# A helical minibinder against an archaeal M67 family peptidase

The starting design was an 81-residue minibinder that laid two helices across its target, an M67 family peptidase from Archaea.

Target sequence: MRVSGKLVKKMVEHAREKAEEEEVCGIILGKNNRALMVMRATNTSENPEYIYSMSARDIIRASDTAEELGYEVIGFYHSHPCGSPVPSGIDVARATWDGAYYIILNLKGNIKAWRWQENKKRFSEEKLIIE

Starting binder sequence: MKRRRILRKLRLVLKLMKQQIKKIVEIKEYIKKNPDGGDTDIYKEVLKQQVKNLDELIELFFEYIKELKEADDEEEEEDER

Predicted starting complex, target first:
Amino acid sequence: MRVSGKLVKKMVEHAREKAEEEEVCGIILGKNNRALMVMRATNTSENPEYIYSMSARDIIRASDTAEELGYEVIGFYHSHPCGSPVPSGIDVARATWDGAYYIILNLKGNIKAWRWQENKKRFSEEKLIIE
Amino acid sequence: MKRRRILRKLRLVLKLMKQQIKKIVEIKEYIKKNPDGGDTDIYKEVLKQQVKNLDELIELFFEYIKELKEADDEEEEEDER
């Protein structure tokens, strides 16, 4: 997965605005394996310190923006404020988009990319190229 | 191209509904098999949120059906002139 340093900075800034209080989440727009835009989503979870939940309205808004720009929704990001950039058991239980990119980051700026494999019910680590 | 955009949104909502239902079923099965697990309360909270997400998707589905009907009615009014 290819992502600019500018987009990485935007995701880290989003996570740091909530610090250790909440997981943040958002939507990644781009083409194929290249991220071109990120859109913040609201974490609607009642337990946002440990769990994120993304409204379908945010996903649909992102899909509309992608259509207007000639992009696609290629993935999602979320933060682990007090943890590693590795999928949790809850992340595995929630993952839905087969073959989508999942970026996980922490407040230290550690960041990893993953792909959801629906048939195997697991994430596989994807090489993250920051350009 | 009002109708085409509404149909695209409907297809996305249906995709999201299918995904959400599948995950609800999987989490319910996990909770059933692990009733005294140390993390079962957390999975119950996740289940609660996933049901709320499904409710939102159902609302969106009917919103877009209404929009589709309105778009078709406008097209019929134009053809009757």

On binder helix 1, L12 and L16 rested on a hydrophobic patch made of the target's I59, I60 and W97, while Q19 and K23 reached the target loop around T96. Helix 2 ran from the target's I90, past S53, to A56 and R57. Salt bridges lined the edges.

All structures here were generated by a model, and effects on binding were predicted from them, not measured. Each design introduced swaps into the template, meaning the best binder so far.

## Around the target's W97 and the helix from A56 to D64

The first design swapped K to L at position 15, and the modelled interface stayed about the same. The lysine had only grazed the target's W97, and leucine found no lasting partner. The starting design remained the template.

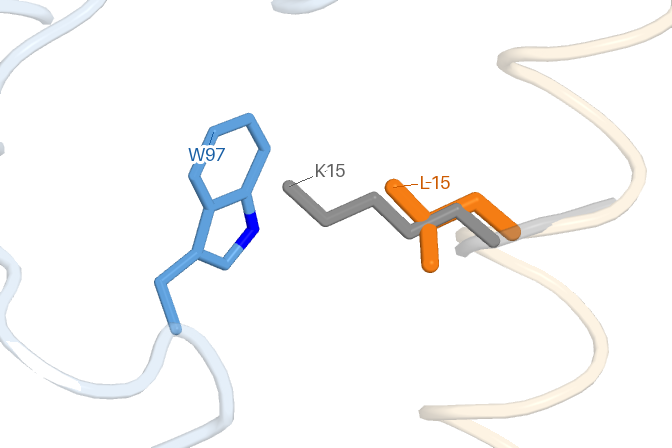
K to L at position 15 near the target's W97, with the old side chain gray, the new one orange and target residues blue. Each close-up shows one of several predicted models, with close polar atoms joined by dashes; the text goes by what most predictions agree on, which may be fewer bonds.

Next came K to M at position 9, L to G at position 57 and E to W at position 63. Together they left the modelled interface much as it was. The salt bridges from position 9 to the target's D64 and from position 63 to its R57 disappeared, and glycine hardly reached its A56. New salt bridges from the binder's R5 and R8 may have compensated.

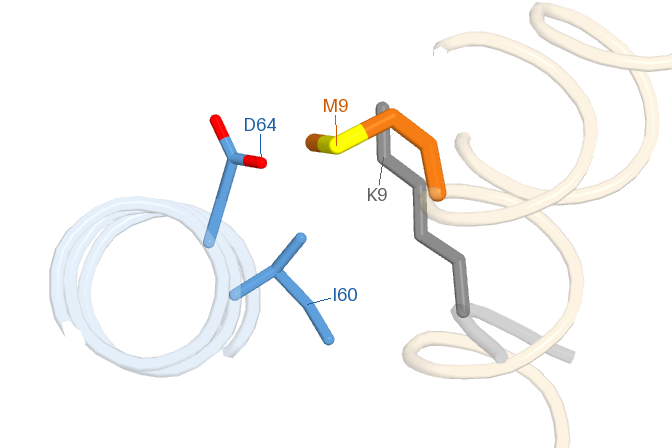
K to M at position 9, with the target's I60 and D64.

Swapping L to A at position 57 also made little difference to the modelled interface. Alanine lost the leucine's contact with the target's A56, but the binder's L16 now touched that residue. A large side chain at position 57 seemed dispensable.

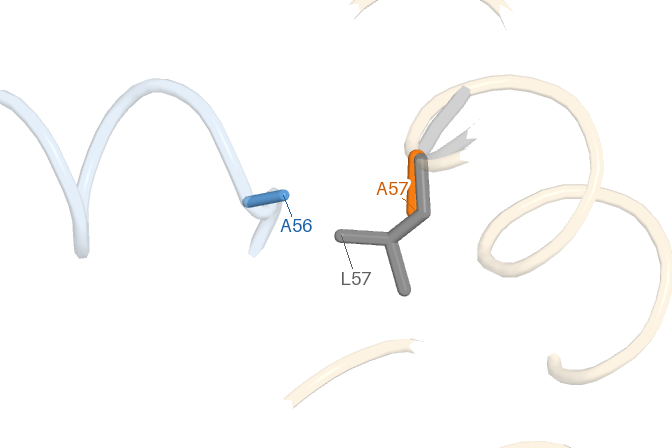
L to A at position 57, beside the target's A56.

With K to R at position 9, the modelled interface improved. Like lysine, arginine lay against the target's I60 and formed a salt bridge with its D64. Its broad guanidinium group may pair better with a carboxylate, but the contacts did not explain the gain, and helix 2 even lost some polar interactions. This design became the template, carrying R9 forward.

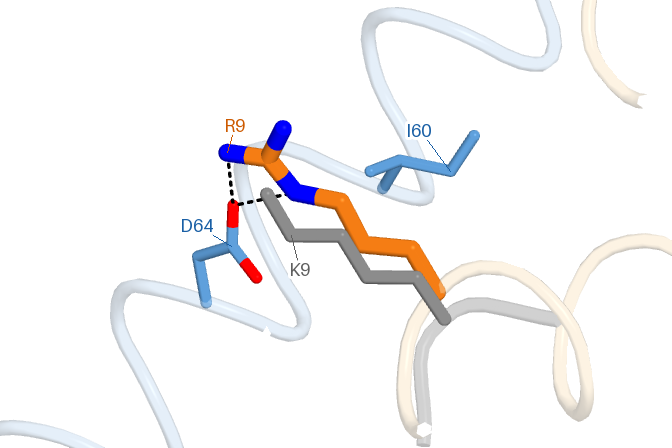
K to R at position 9, with the target's I60 and D64.

## The target's I90 to W97 stretch and its surroundings

After a swap of K to R at position 23, the modelled interface held level. Arginine kept the hydrogen bond to the backbone of the target's A95, and added packing on its R94 and a salt bridge to its E118. The binder's Q19, however, lost its hydrogen bond to the target's W97, perhaps cancelling the benefit.

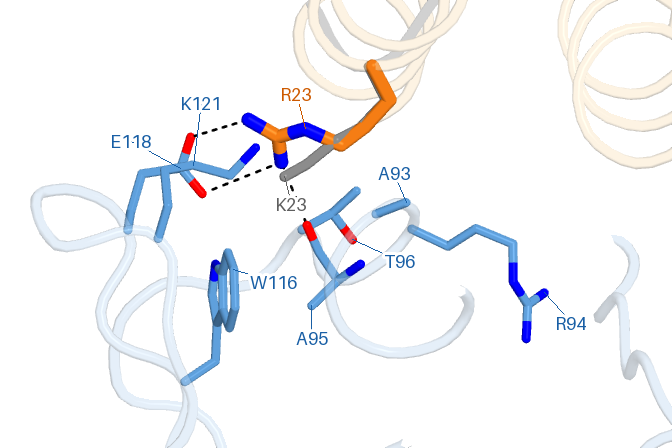
K to R at position 23, with target residues including R94, A95, T96 and E118.

Another design combined K to W at position 23, Y to I at position 43 and E to S at position 45. The modelled interface deteriorated. Tryptophan leaned on the target's A93 and R94 without the lysine's backbone hydrogen bond, and isoleucine lost the tyrosine's contact with the target's I90. Serine did gain a hydrogen bond to the target's N47. No single swap could be blamed, and none was kept.

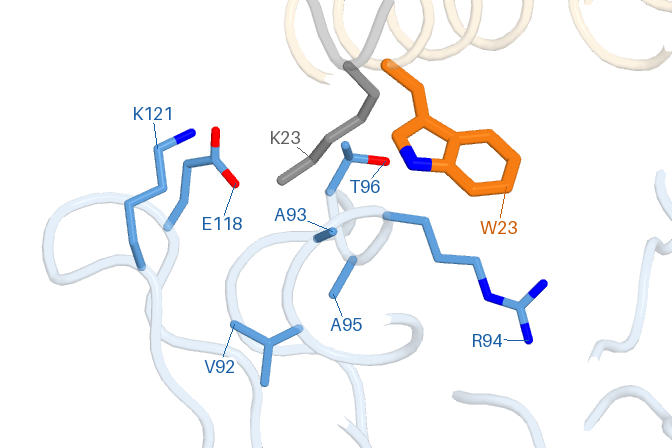
K to W at position 23, with target residues including A93, R94, A95 and T96.

When V to S at position 46 was tried alone, the modelled interface deteriorated. Valine had nestled against the target's I90 and R94, whereas serine only skimmed A93 and R94. The binder's nearby Y43 also came away from the target's I90. This spot probably needed nonpolar bulk that a small hydroxyl side chain could not supply.

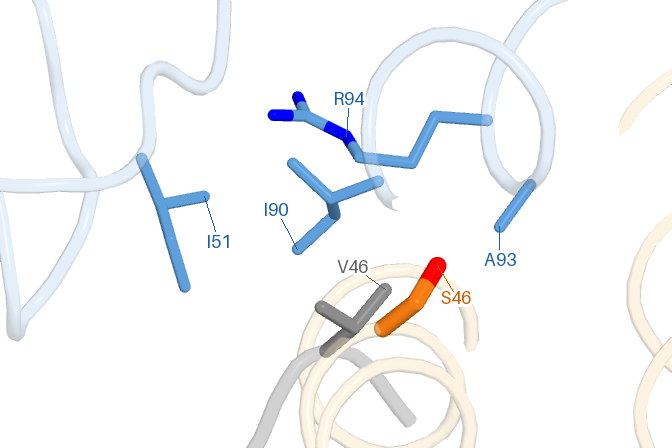
V to S at position 46, among the target's I51, I90, A93 and R94.

The swap of L to F at position 16 made the modelled interface deteriorate. Phenylalanine retained the contacts with the target's I59 and W97 and added A56. Yet the binder's L12 lost its packing on the target's I60 and W97, and the binder's Q19 lost its hydrogen bond to that tryptophan. The larger ring appeared to gain contact at its neighbours' expense.

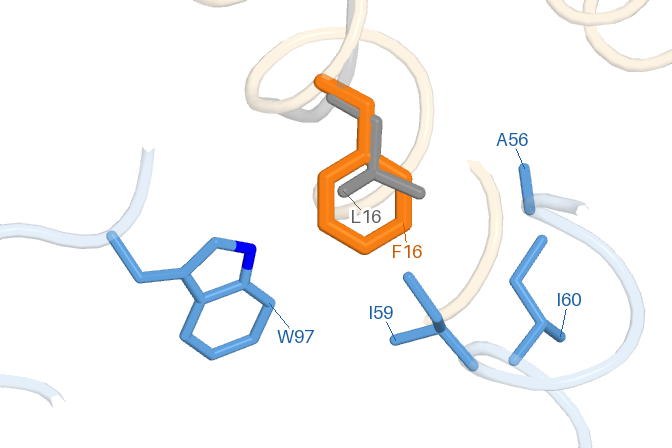
L to F at position 16, with the target's A56, I59, I60 and W97.

Q to M at position 19, K to A at position 23 and Y to F at position 64 came together, with no clear change in the modelled interface. Methionine replaced a hydrogen bond to the target's W97 with packing, alanine gave up the bond to its A95, and phenylalanine met its I60 as tyrosine had. Fresh packing by the binder's K15, V46 and Q50 may have balanced the losses.

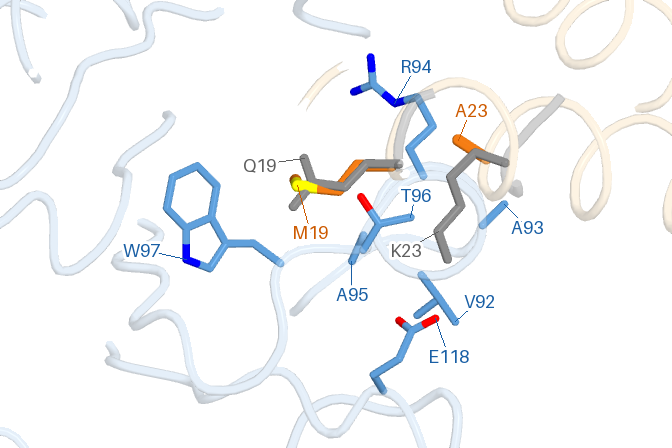
K to A at position 23 and Q to M at position 19, facing the target's V92 to W97 stretch and E118.

Swapping K to N at position 33 left the modelled interface essentially unchanged. Neither side chain had a stable contact with the target, which probably explained the indifference.

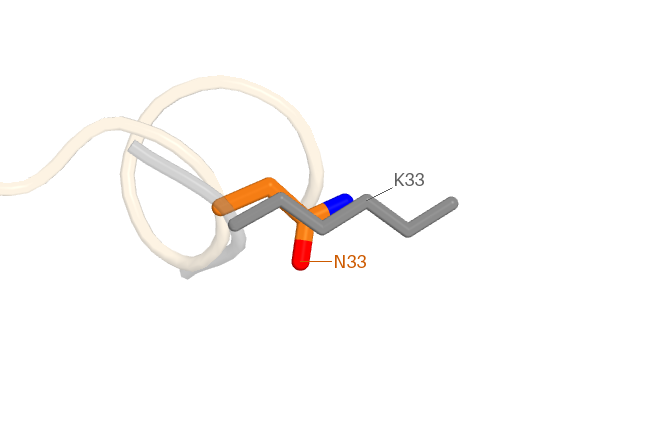
K to N at position 33, with no target residue close enough to be drawn.

## The hydrophobic patch and its flanks

With L to F at position 12, the modelled interface deteriorated sharply. The ring touched the target's I59, I60 and W97, as leucine had, and also reached its S63. Along binder helix 1, however, L16, Q19 and I27 lost their packing on the target's I59, T96 and A93, respectively. As at position 16, extra bulk seemed to disturb how the helix was seated.

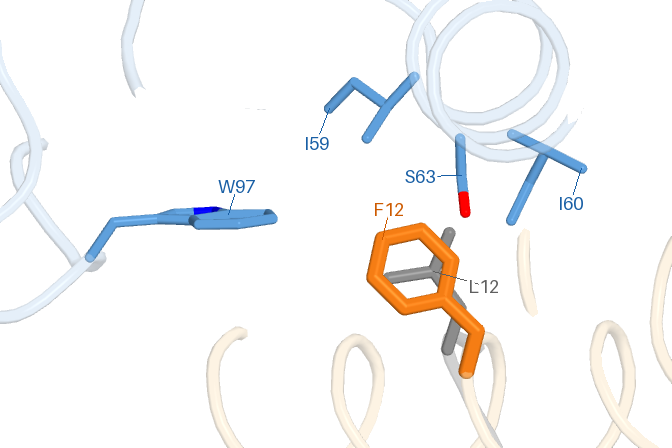
L to F at position 12, with the target's I59, I60, S63 and W97.

A charge reversal, E to K at position 63, had little effect on the modelled interface. It replaced a salt bridge to the target's R57 with a close approach of positive charges. The binder's E56 took over the pairing with that arginine, which may have offset the cost.

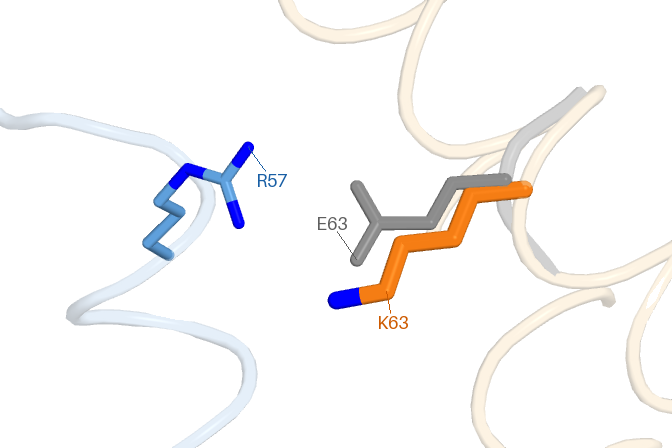
E to K at position 63, beside the target's R57.

The next design swapped R to L at position 5, and the modelled interface fared about the same. Both side chains merely brushed the target's D64, suggesting that this position was too peripheral to matter much in this template.

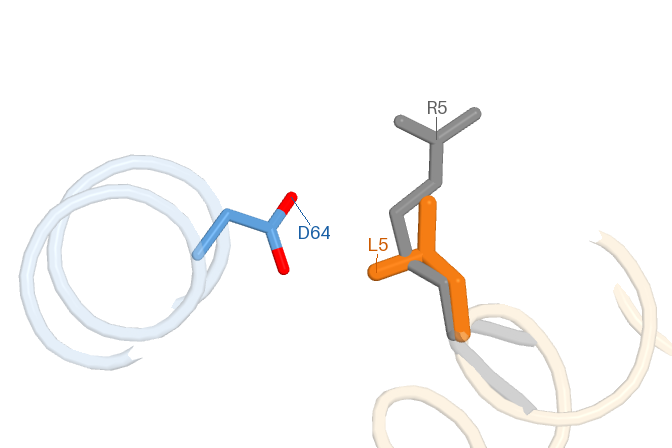
R to L at position 5, near the target's D64.

Combining R to A at position 9, Q to F at position 19 and E to D at position 26 caused a large deterioration in the modelled interface. Alanine lost the salt bridge to the target's D64. Phenylalanine lay against the target's T96 and W97 without the glutamine's hydrogen bond, while aspartate preserved the bridge to its K121. Earlier designs with methionine at position 9 or 19 had tolerated losing those polar bonds, so side-chain size and shape may have mattered, although the swaps were not tested separately.

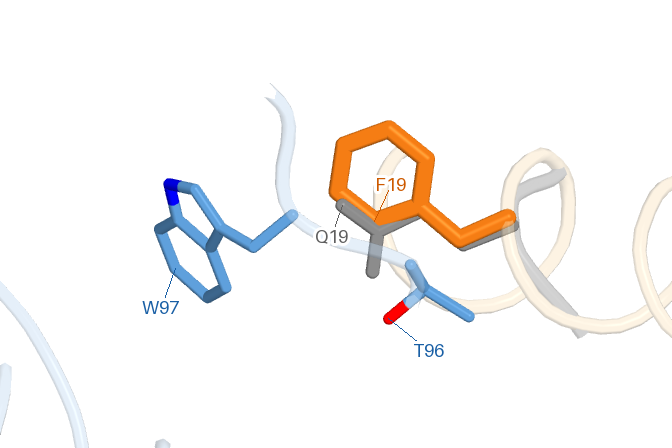
Q to F at position 19, with the target's T96 and W97.

One design carried L to S at position 16, E to W at position 45 and L to K at position 57. Its modelled interface deteriorated greatly. Serine let go of the target's I59 and W97, and the binder's L12 and Q19 also lost their hold on that tryptophan. The new W45 met the target's I51, and the new K57 still reached its A56. Stripping nonpolar cover from the patch was a plausible cause, but the other swaps could have contributed.

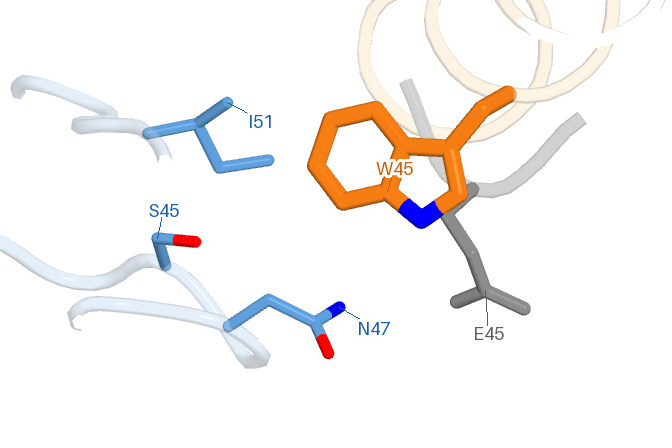
E to W at position 45, with the target's S45, N47 and I51.

## The target's R94 and the loop from T44 to S53

Tried on its own, K to A at position 23 left the modelled interface about level. Alanine touched the target's R94, giving up the lysine's contacts with the target's A95 and T96. The backbone hydrogen bond thus appeared optional, so its loss alone was unlikely to explain the earlier design with tryptophan here.

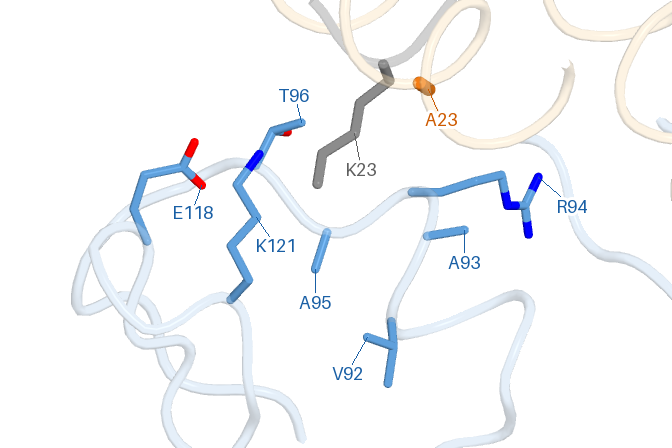
K to A at position 23, with target residues including R94, A95 and T96.

Swapping Q to M at position 50 produced no appreciable shift in the modelled interface. Glutamine had been at the fringe of the target's A93 and R94, and methionine settled against the latter. That added contact was apparently worth little.

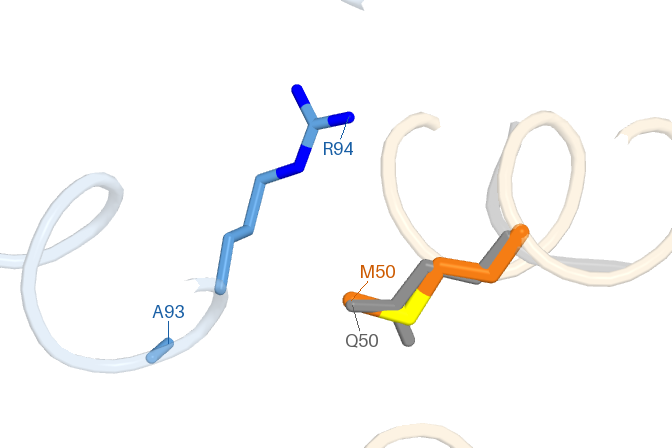
Q to M at position 50, beside the target's A93 and R94.

With I to V at position 27, I to L at position 42 and Q to D at position 49, the modelled interface improved. Valine drew back from the target's A93. Leucine kept the contact with the target's I90 and extended to its Y50 and I51, while aspartate stayed against its S53 and gained a hydrogen bond to its S45. A carboxylate is a good acceptor for a serine hydroxyl, and fuller engagement of this loop may have driven the gain, though no swap could be credited alone. All three were kept.

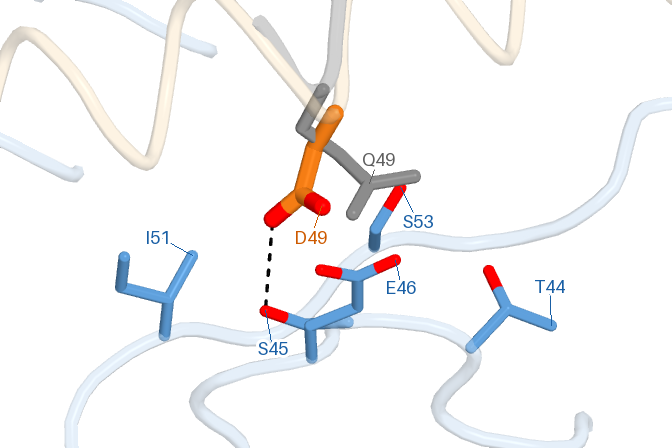
Q to D at position 49, with the target's T44, S45, E46, I51 and S53.

## What the target wants from a binder

That design was the best overall. It differed from the start by R9, V27, L42 and D49, and its interface was predicted with confidence.

Final binder sequence: MKRRRILRRLRLVLKLMKQQIKKIVEVKEYIKKNPDGGDTDLYKEVLKDQVKNLDELIELFFEYIKELKEADDEEEEEDER

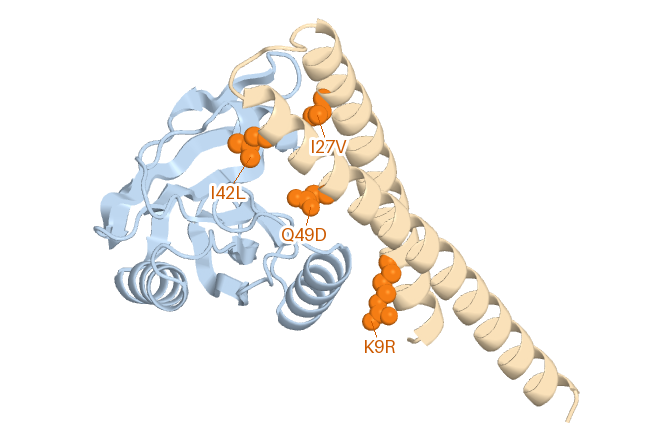
The whole final complex, with the target pale blue, the binder pale orange and side chains that differ from the start as orange spheres.

The predictions favored moderately sized aliphatic side chains at the heart of the interface: leucines at binder positions 12 and 16 against the target's I59, I60 and W97, and valine at position 46 against its I90. Around these, they favored arginine at position 9 beside the target's D64 and, as a set with V27, L42 and D49 along the target's S45 to S53 loop. Position 19 met the target's T96 and W97 as glutamine or, in one combination, methionine.

Binder positions 5, 15, 23, 33, 50, 57 and 63 each tolerated a single swap without gaining from it. The changes to avoid, according to the predictions, were phenylalanine at position 12 or 16, and a small polar residue such as serine at position 46 and probably at position 16.